The starting design is a 74-residue minibinder whose two helices lie against strands and loops of a fibronectin type-III domain-containing protein from unclassified Candidatus Kentron. All structures and binding outcomes described here are computed, not measured.

Target sequence: MATFPKTEEEIIALANDVAGGLQTHSDIFPAPPVDALTLENSITAYASARDAAVSALAASKQATDNKKAALKQMKGELKRILRYAETTTSFDDTKLQGLGWGGRRPRQPLAALGQVLDVVSVEQGDDWIKLSWEKPVDGGKVAAYDVMSRERLSEGSWNTVGMTTDREITLTSQETGKKMEYTVVATNKSGKGPVGNVVMAVL

Starting design: SEEEELRRQKEVAKREFEEAMARYKRTQAELMEAKRSGNATEEQLQEFKRATQELISKGHELLRVKFAYEDALQ

A model of the two together, with the target as the first chain:
Amino acid sequence: MATFPKTEEEIIALANDVAGGLQTHSDIFPAPPVDALTLENSITAYASARDAAVSALAASKQATDNKKAALKQMKGELKRILRYAETTTSFDDTKLQGLGWGGRRPRQPLAALGQVLDVVSVEQGDDWIKLSWEKPVDGGKVAAYDVMSRERLSEGSWNTVGMTTDREITLTSQETGKKMEYTVVATNKSGKGPVGNVVMAVL
Amino acid sequence: SEEEELRRQKEVAKREFEEAMARYKRTQAELMEAKRSGNATEEQLQEFKRATQELISKGHELLRVKFAYEDALQ
């Protein structure tokens, strides 16, 4: 039993053969539900759409490359101007303010990620704990999560005990018999967000 | 170029992170099996702790290089 082809190239080859065969063997196939002309028009429409898609992709890649080159040039020019301005004014922030550089108007910090949400202990055993959480609402895509712990009495000093790109982690070989606190911090290009809610555990 | 150098550094950092992850997973599994058998040693625990710290360090380095590379592309 014949199987329908899976590649676009094979499908097009079959379509051309079928269109041709319907015309040359009309005595065998007098009433096809789609006639050869209709199928031929569909072949042409597909080929045109395929060519347009290839052209659009190439144009997009060229535009992206042009944008990157223009940005690189502008950044180099800005760096040279700002270095010139700093040396010319002897780093006088009042004068540099005329360029929006230096002193009173520092560059705006990048927006940081929000707090990691709903940090919970999903499961725990003698010296291990499985934590899960939800990504922050604010900020952009999270690049990674740092999982942190501290003994409750250590008052604000967090130690990083794990790192993951997932929204869950199993921490093994944790301290037992002590009140431990666990939390999660999200990080992306904008920086680190604040610590999430704290989970208390005694393993 | 600056972009090409940063891309190379990113590939190195990615490889090192993957190696650290493999070491972490291996030492974790060995320690867990040893604990189930009642035969866990202090050396196995310390090796797991070292692998954990290496994984964290390589992860932070990979992020640092990845962000630098993304900045160069903008």

Residues numbered up to 74 below belong to the binder, and those above 100 to the target. Helix 2 supplies most of the starting interface: F48 rests on S173, I56 covers T160 to G162, and H60 meets M163 and hydrogen-bonds to D146. Further along, L63 contacts A144 and M163, F67 lies against A143, N188 and K189, and D71 forms a salt bridge with K189. From helix 1, Q28 hydrogen-bonds to T172, while K35 pairs with D127 and hydrogen-bonds to S173. Each variant is made from, and compared with, the best design so far, called the working design.

## I56W+G59Y

I56W+G59Y scores far below the starting design. I56 lies along the target strand and G59 just reaches M163, but with two large aromatics there, the binder cannot be placed reliably. Crowding is plausible, though neither substitution is tested alone.

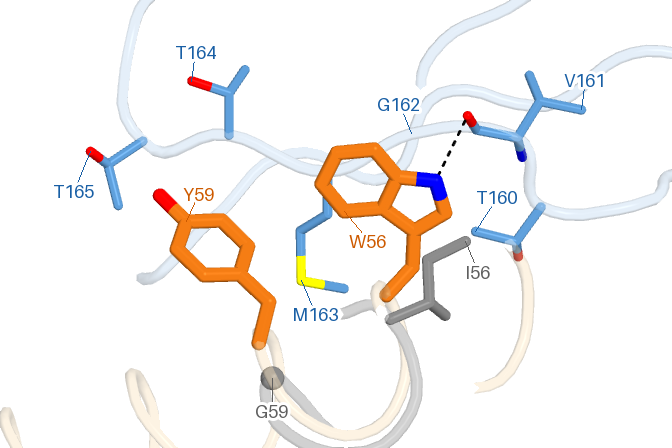
I56W+G59Y beside target T160 to T165, with old side chains gray, new ones orange and target residues blue. Throughout, dashed lines are the polar contacts of just the one model drawn; only those that persist from model to model count as bonds in the text.

## L45Y+G59I

L45Y+G59I scores below the starting design. Two marginal contacts become fuller, Y45 with S173 and I59 with M163. However, I56 trades T160 and V161 for M163, and H60 loses its hydrogen bond to D146, so the added bulk may disturb its neighbors.

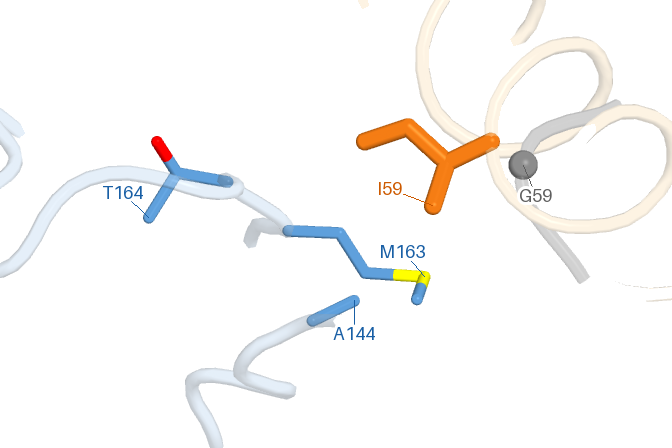
G59I near target A144, M163 and T164.

## Q28A+F48Y

Q28A+F48Y scores far above the starting design and becomes the working design. Alanine gives up the Q28 hydrogen bond to T172, while Y48 keeps the S173 contact, lies against T172 and hydrogen-bonds to its backbone. Helix 1 also engages, with F17 on T165, M21 on T164 and Y24 on I169, although the H60 bond to D146 is lost. The smaller residue at 28 may leave room for the tyrosine hydroxyl, but the two contributions cannot be separated.

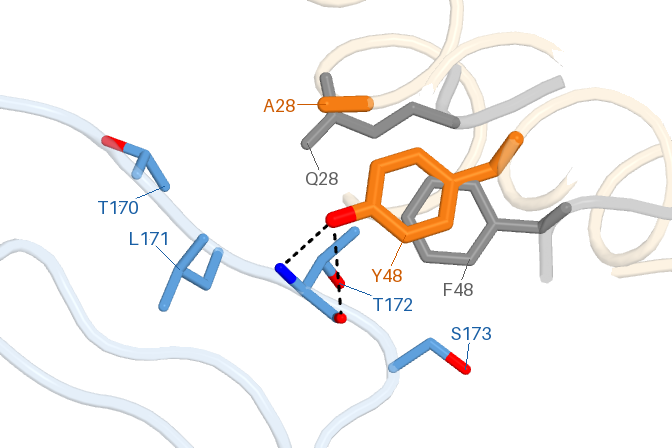
Q28A+F48Y beside target T170 to S173.

## Y48L

With Y48L, the variant scores far below the working design. Leucine has neither the ring that lies over T172 and S173 nor the hydroxyl that reaches the T172 backbone. No dependable bound arrangement emerges, suggesting that this tyrosine anchors the interface.

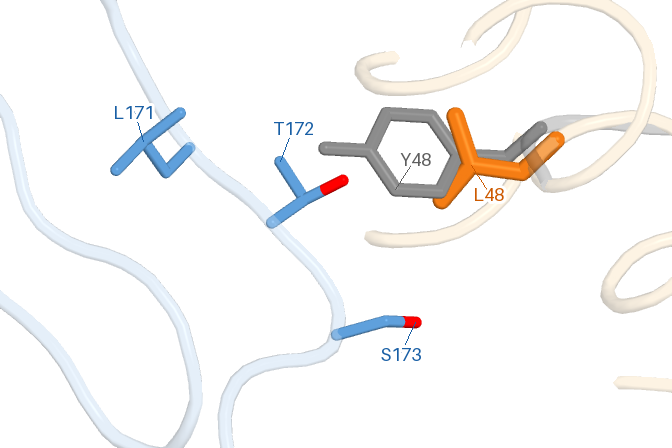
Y48L beside target L171, T172 and S173.

## F67I

F67I also scores far below the working design. Phenylalanine spans A143, N188 and K189, a surface that the shorter, branched isoleucine probably cannot cover. The variant's placement is too uncertain to assign new contacts.

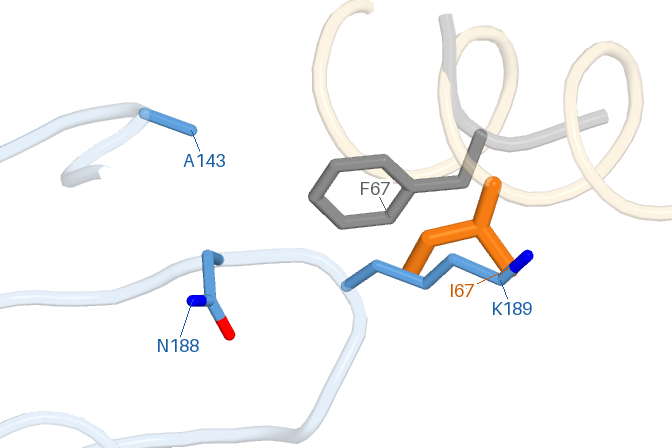
F67I with target A143, N188 and K189.

## Y48I+D71L

The pair Y48I+D71L scores far below the working design. I48 only grazes T172 and S173 and cannot make the backbone hydrogen bond, while uncharged L71 forfeits the K189 salt bridge and finds no lasting partner. Y24 also leaves I169. Polar links disappear at both ends of the interface, and either loss could contribute.

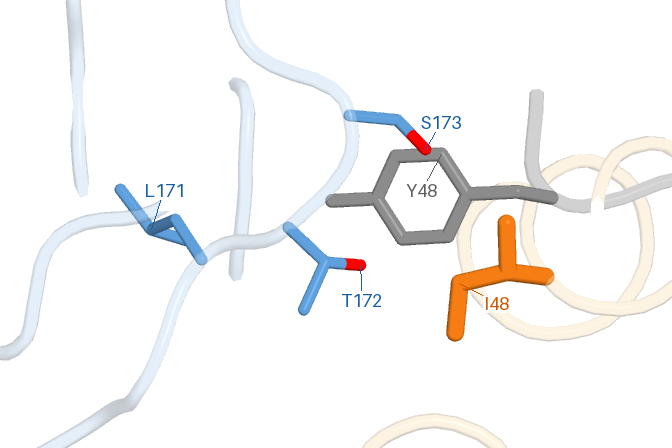
Y48I next to target L171, T172 and S173.

## L63F

L63F scores far below the working design. Leucine here nestles among A143, A144, M163 and T187, whereas phenylalanine yields no trustworthy model of the complex. Both are hydrophobic, so the larger, rigid ring probably fits the site poorly.

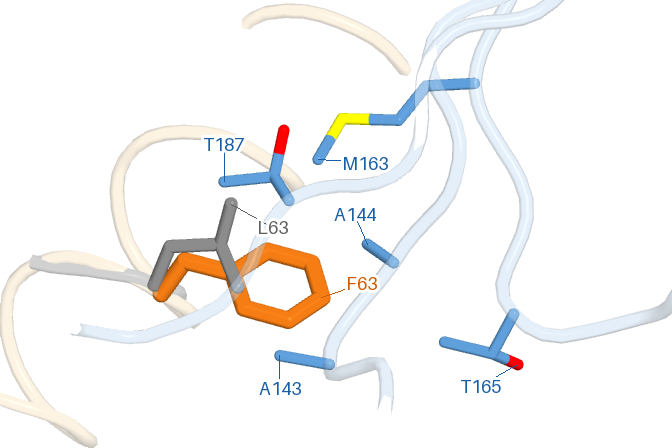
L63F, laid onto the earlier design's pose, among target A143, A144, M163, T165 and T187.

## S1N+Y48H

Combining S1N+Y48H gives a score far below that of the working design. Position 1 has no stable target contact before or after. H48 hydrogen-bonds to T172 but lacks tyrosine's packing, and although A28 moves against T172, Y24 loses I169 and M32 loses T170. A hydrogen bond alone appears insufficient to replace the tyrosine.

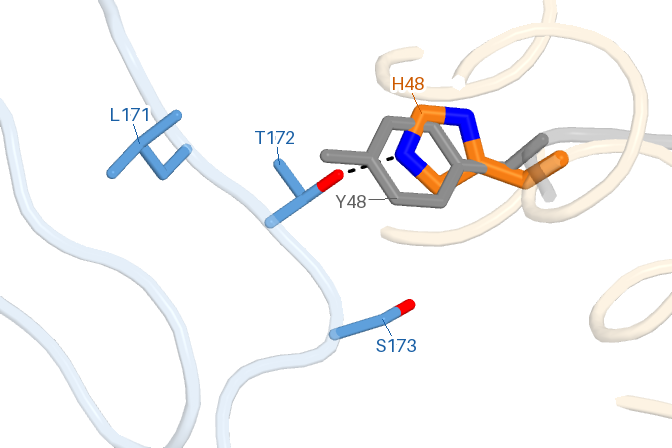
Y48H facing target L171, T172 and S173.

## L55F

The single substitution L55F scores far below the working design. Leucine only brushes M163, yet enlarging it leaves the binder without a well-defined position. A light contact apparently need not mean there is room for a ring.

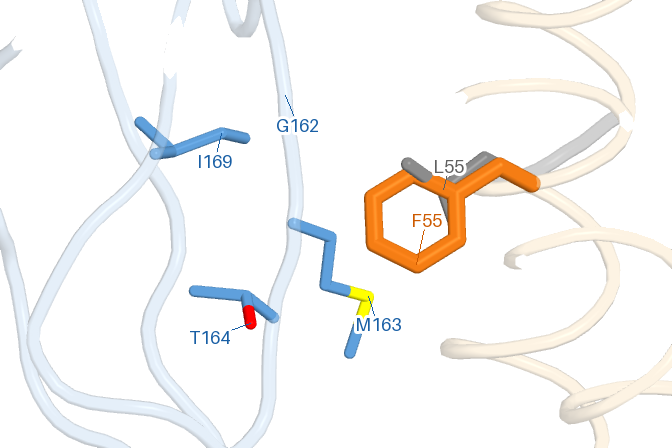
L55F, laid onto the earlier design's pose, near target G162, M163, T164 and I169.

## L55F+K66R

L55F+K66R likewise scores far below the working design. F55 still only brushes M163, and R66 loses the faint contact with A143. The binder shifts, gaining hydrogen bonds from Y48 to T172 and H60 to D146 but losing the packing of F17 on T165, M21 on T164 and Y24 on I169. Given its effect alone, L55F is the likelier cause.

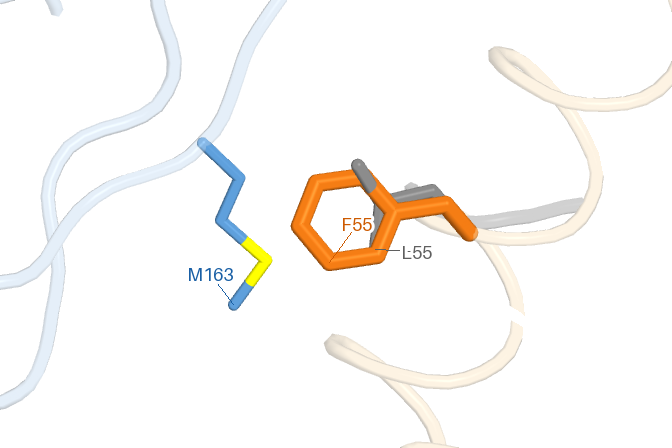
L55F beside target M163, with the old binder laid onto the new pose.

## E47A+K66L

E47A+K66L scores above the working design, and both substitutions are carried forward. Position 47 has no persistent target contact in either form, and L66 skims A143 as lysine did. Alanine and leucine both suit helices, but the contacts do not explain the gain.

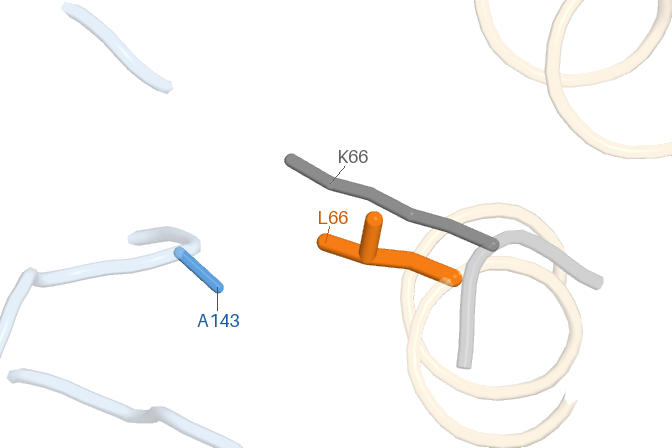
K66L near target A143.

## Y24S+Y48H

The variant Y24S+Y48H scores far below the working design. It removes two tyrosines that each combine packing with a backbone hydrogen bond: Y24 rests on I169 and bonds to T170, while Y48 covers T172 and S173 and bonds to T172. The shorter replacements probably cannot reproduce this, and the binder's position becomes uncertain.

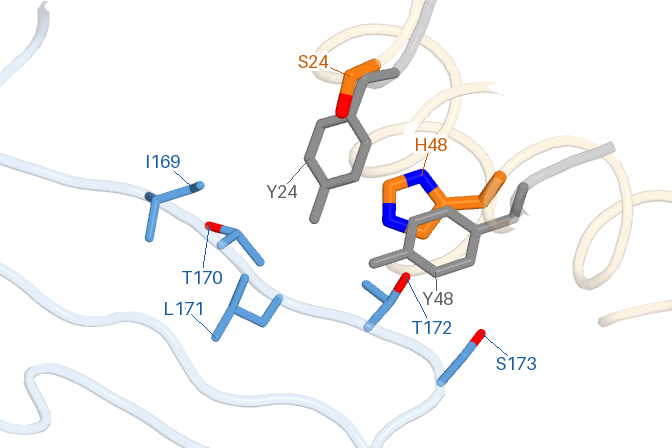
Y24S+Y48H along target I169 to S173.

## Y48A+I56L

Y48A+I56L scores below the working design. A48 hardly reaches T172, L56 keeps G162 but exchanges T160 for M163, and L63 loses T187. The drop is milder than in the earlier variants that replace Y48, a difference the contacts leave unexplained.

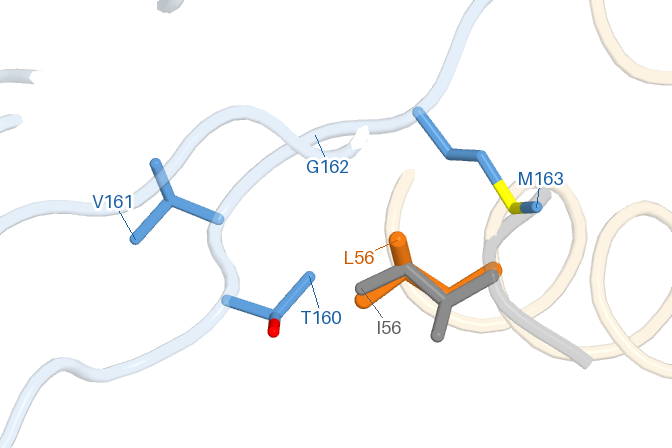
I56L along target T160 to M163.

## L55Y+L73W

With L55Y+L73W, the score falls far below that of the working design. Y55 gains a hydrogen bond to the M163 backbone, while position 73 stays out of the interface. The binder shifts, bonding Q53 to the T160 backbone and H60 to D146, but F17 and M21 leave T164 and Y24 leaves I169. As with L55F+K66R, extra hydrogen bonds seem not to repay lost helix 1 packing.

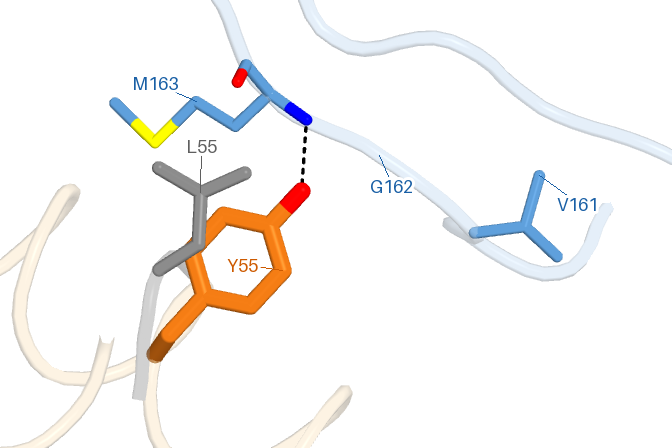
L55Y beside target V161, G162 and M163.

## L62Y

L62Y scores above the working design and is kept. Leucine has no regular contact here, and tyrosine only grazes A143. Elsewhere, F17 and L55 settle against M163 and K25 forms a salt bridge with D166. The benefit may therefore be indirect, through better seating of both helices.

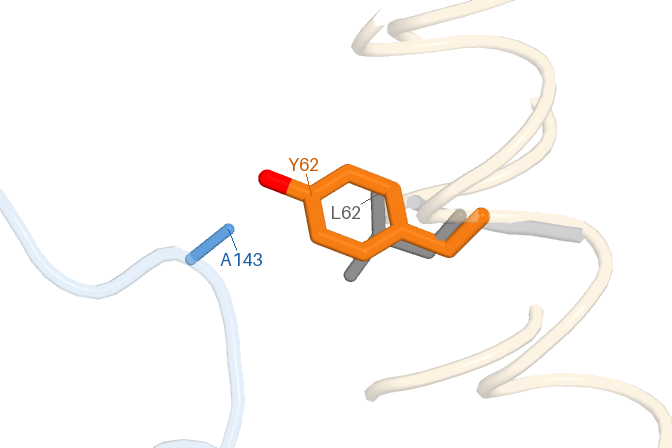
L62Y near target A143.

## Y24S+L63H

Y24S+L63H scores far below the working design. S24 loses both I169 and the T170 backbone bond, and the more polar H63 retains T187 but not A143, A144 or M163. F17 leaves T164 and T165 for A144, and I56 loses G162. New contacts from M21 to T165 and L66 to K189 apparently do not compensate, and either substitution could be responsible.

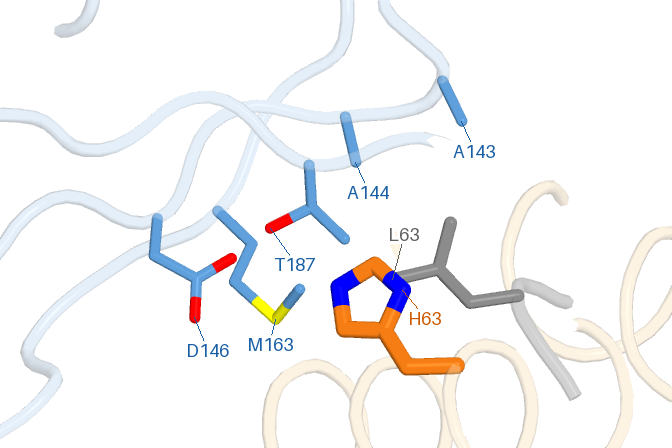
L63H among target A143, A144, D146, M163 and T187.

## The final design

The best design overall carries Q28A+E47A+F48Y+L62Y+K66L. It scores far above the starting design, and its interface is predicted with confidence.

Final design: SEEEELRRQKEVAKREFEEAMARYKRTAAELMEAKRSGNATEEQLQAYKRATQELISKGHEYLRVLFAYEDALQ

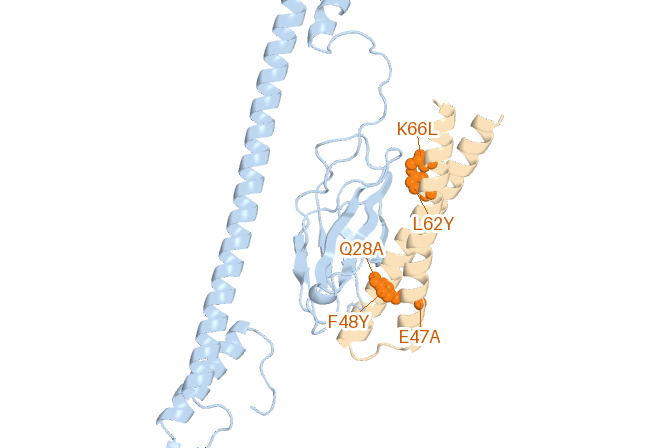
The final complex, with the target pale blue, the binder pale orange and side chains that differ from the start as orange spheres.

## What the predictions favor

The predictions favor a binder that engages this target with both helices. At the target's T172 and S173 loop, they prefer tyrosine at binder position 48, alongside alanine at 28. Its ring provides packing and its hydroxyl reaches the backbone, and every variant that replaces it scores lower. On helix 1, F17, M21, Y24 and M32 supply large nonpolar surfaces, with Y24 adding another backbone hydrogen bond, though none is tested alone.

On helix 2, medium aliphatic side chains at 55, 56 and 63 suit the strands around target M163 and A144, while phenylalanine at 67 covers A143 and T187 to K189. K25, K35 and D71 complement the charges of target D166, D127 and K189. At the margins, Y62 and the pair A47 and L66 are favored despite little direct contact.

The predictions argue against rings at 55 or 63, a shorter branched side chain at 67, and the tested combinations that enlarge G59 or shrink Y24. They also disfavor new hydrogen bonds that come at the expense of helix 1 packing.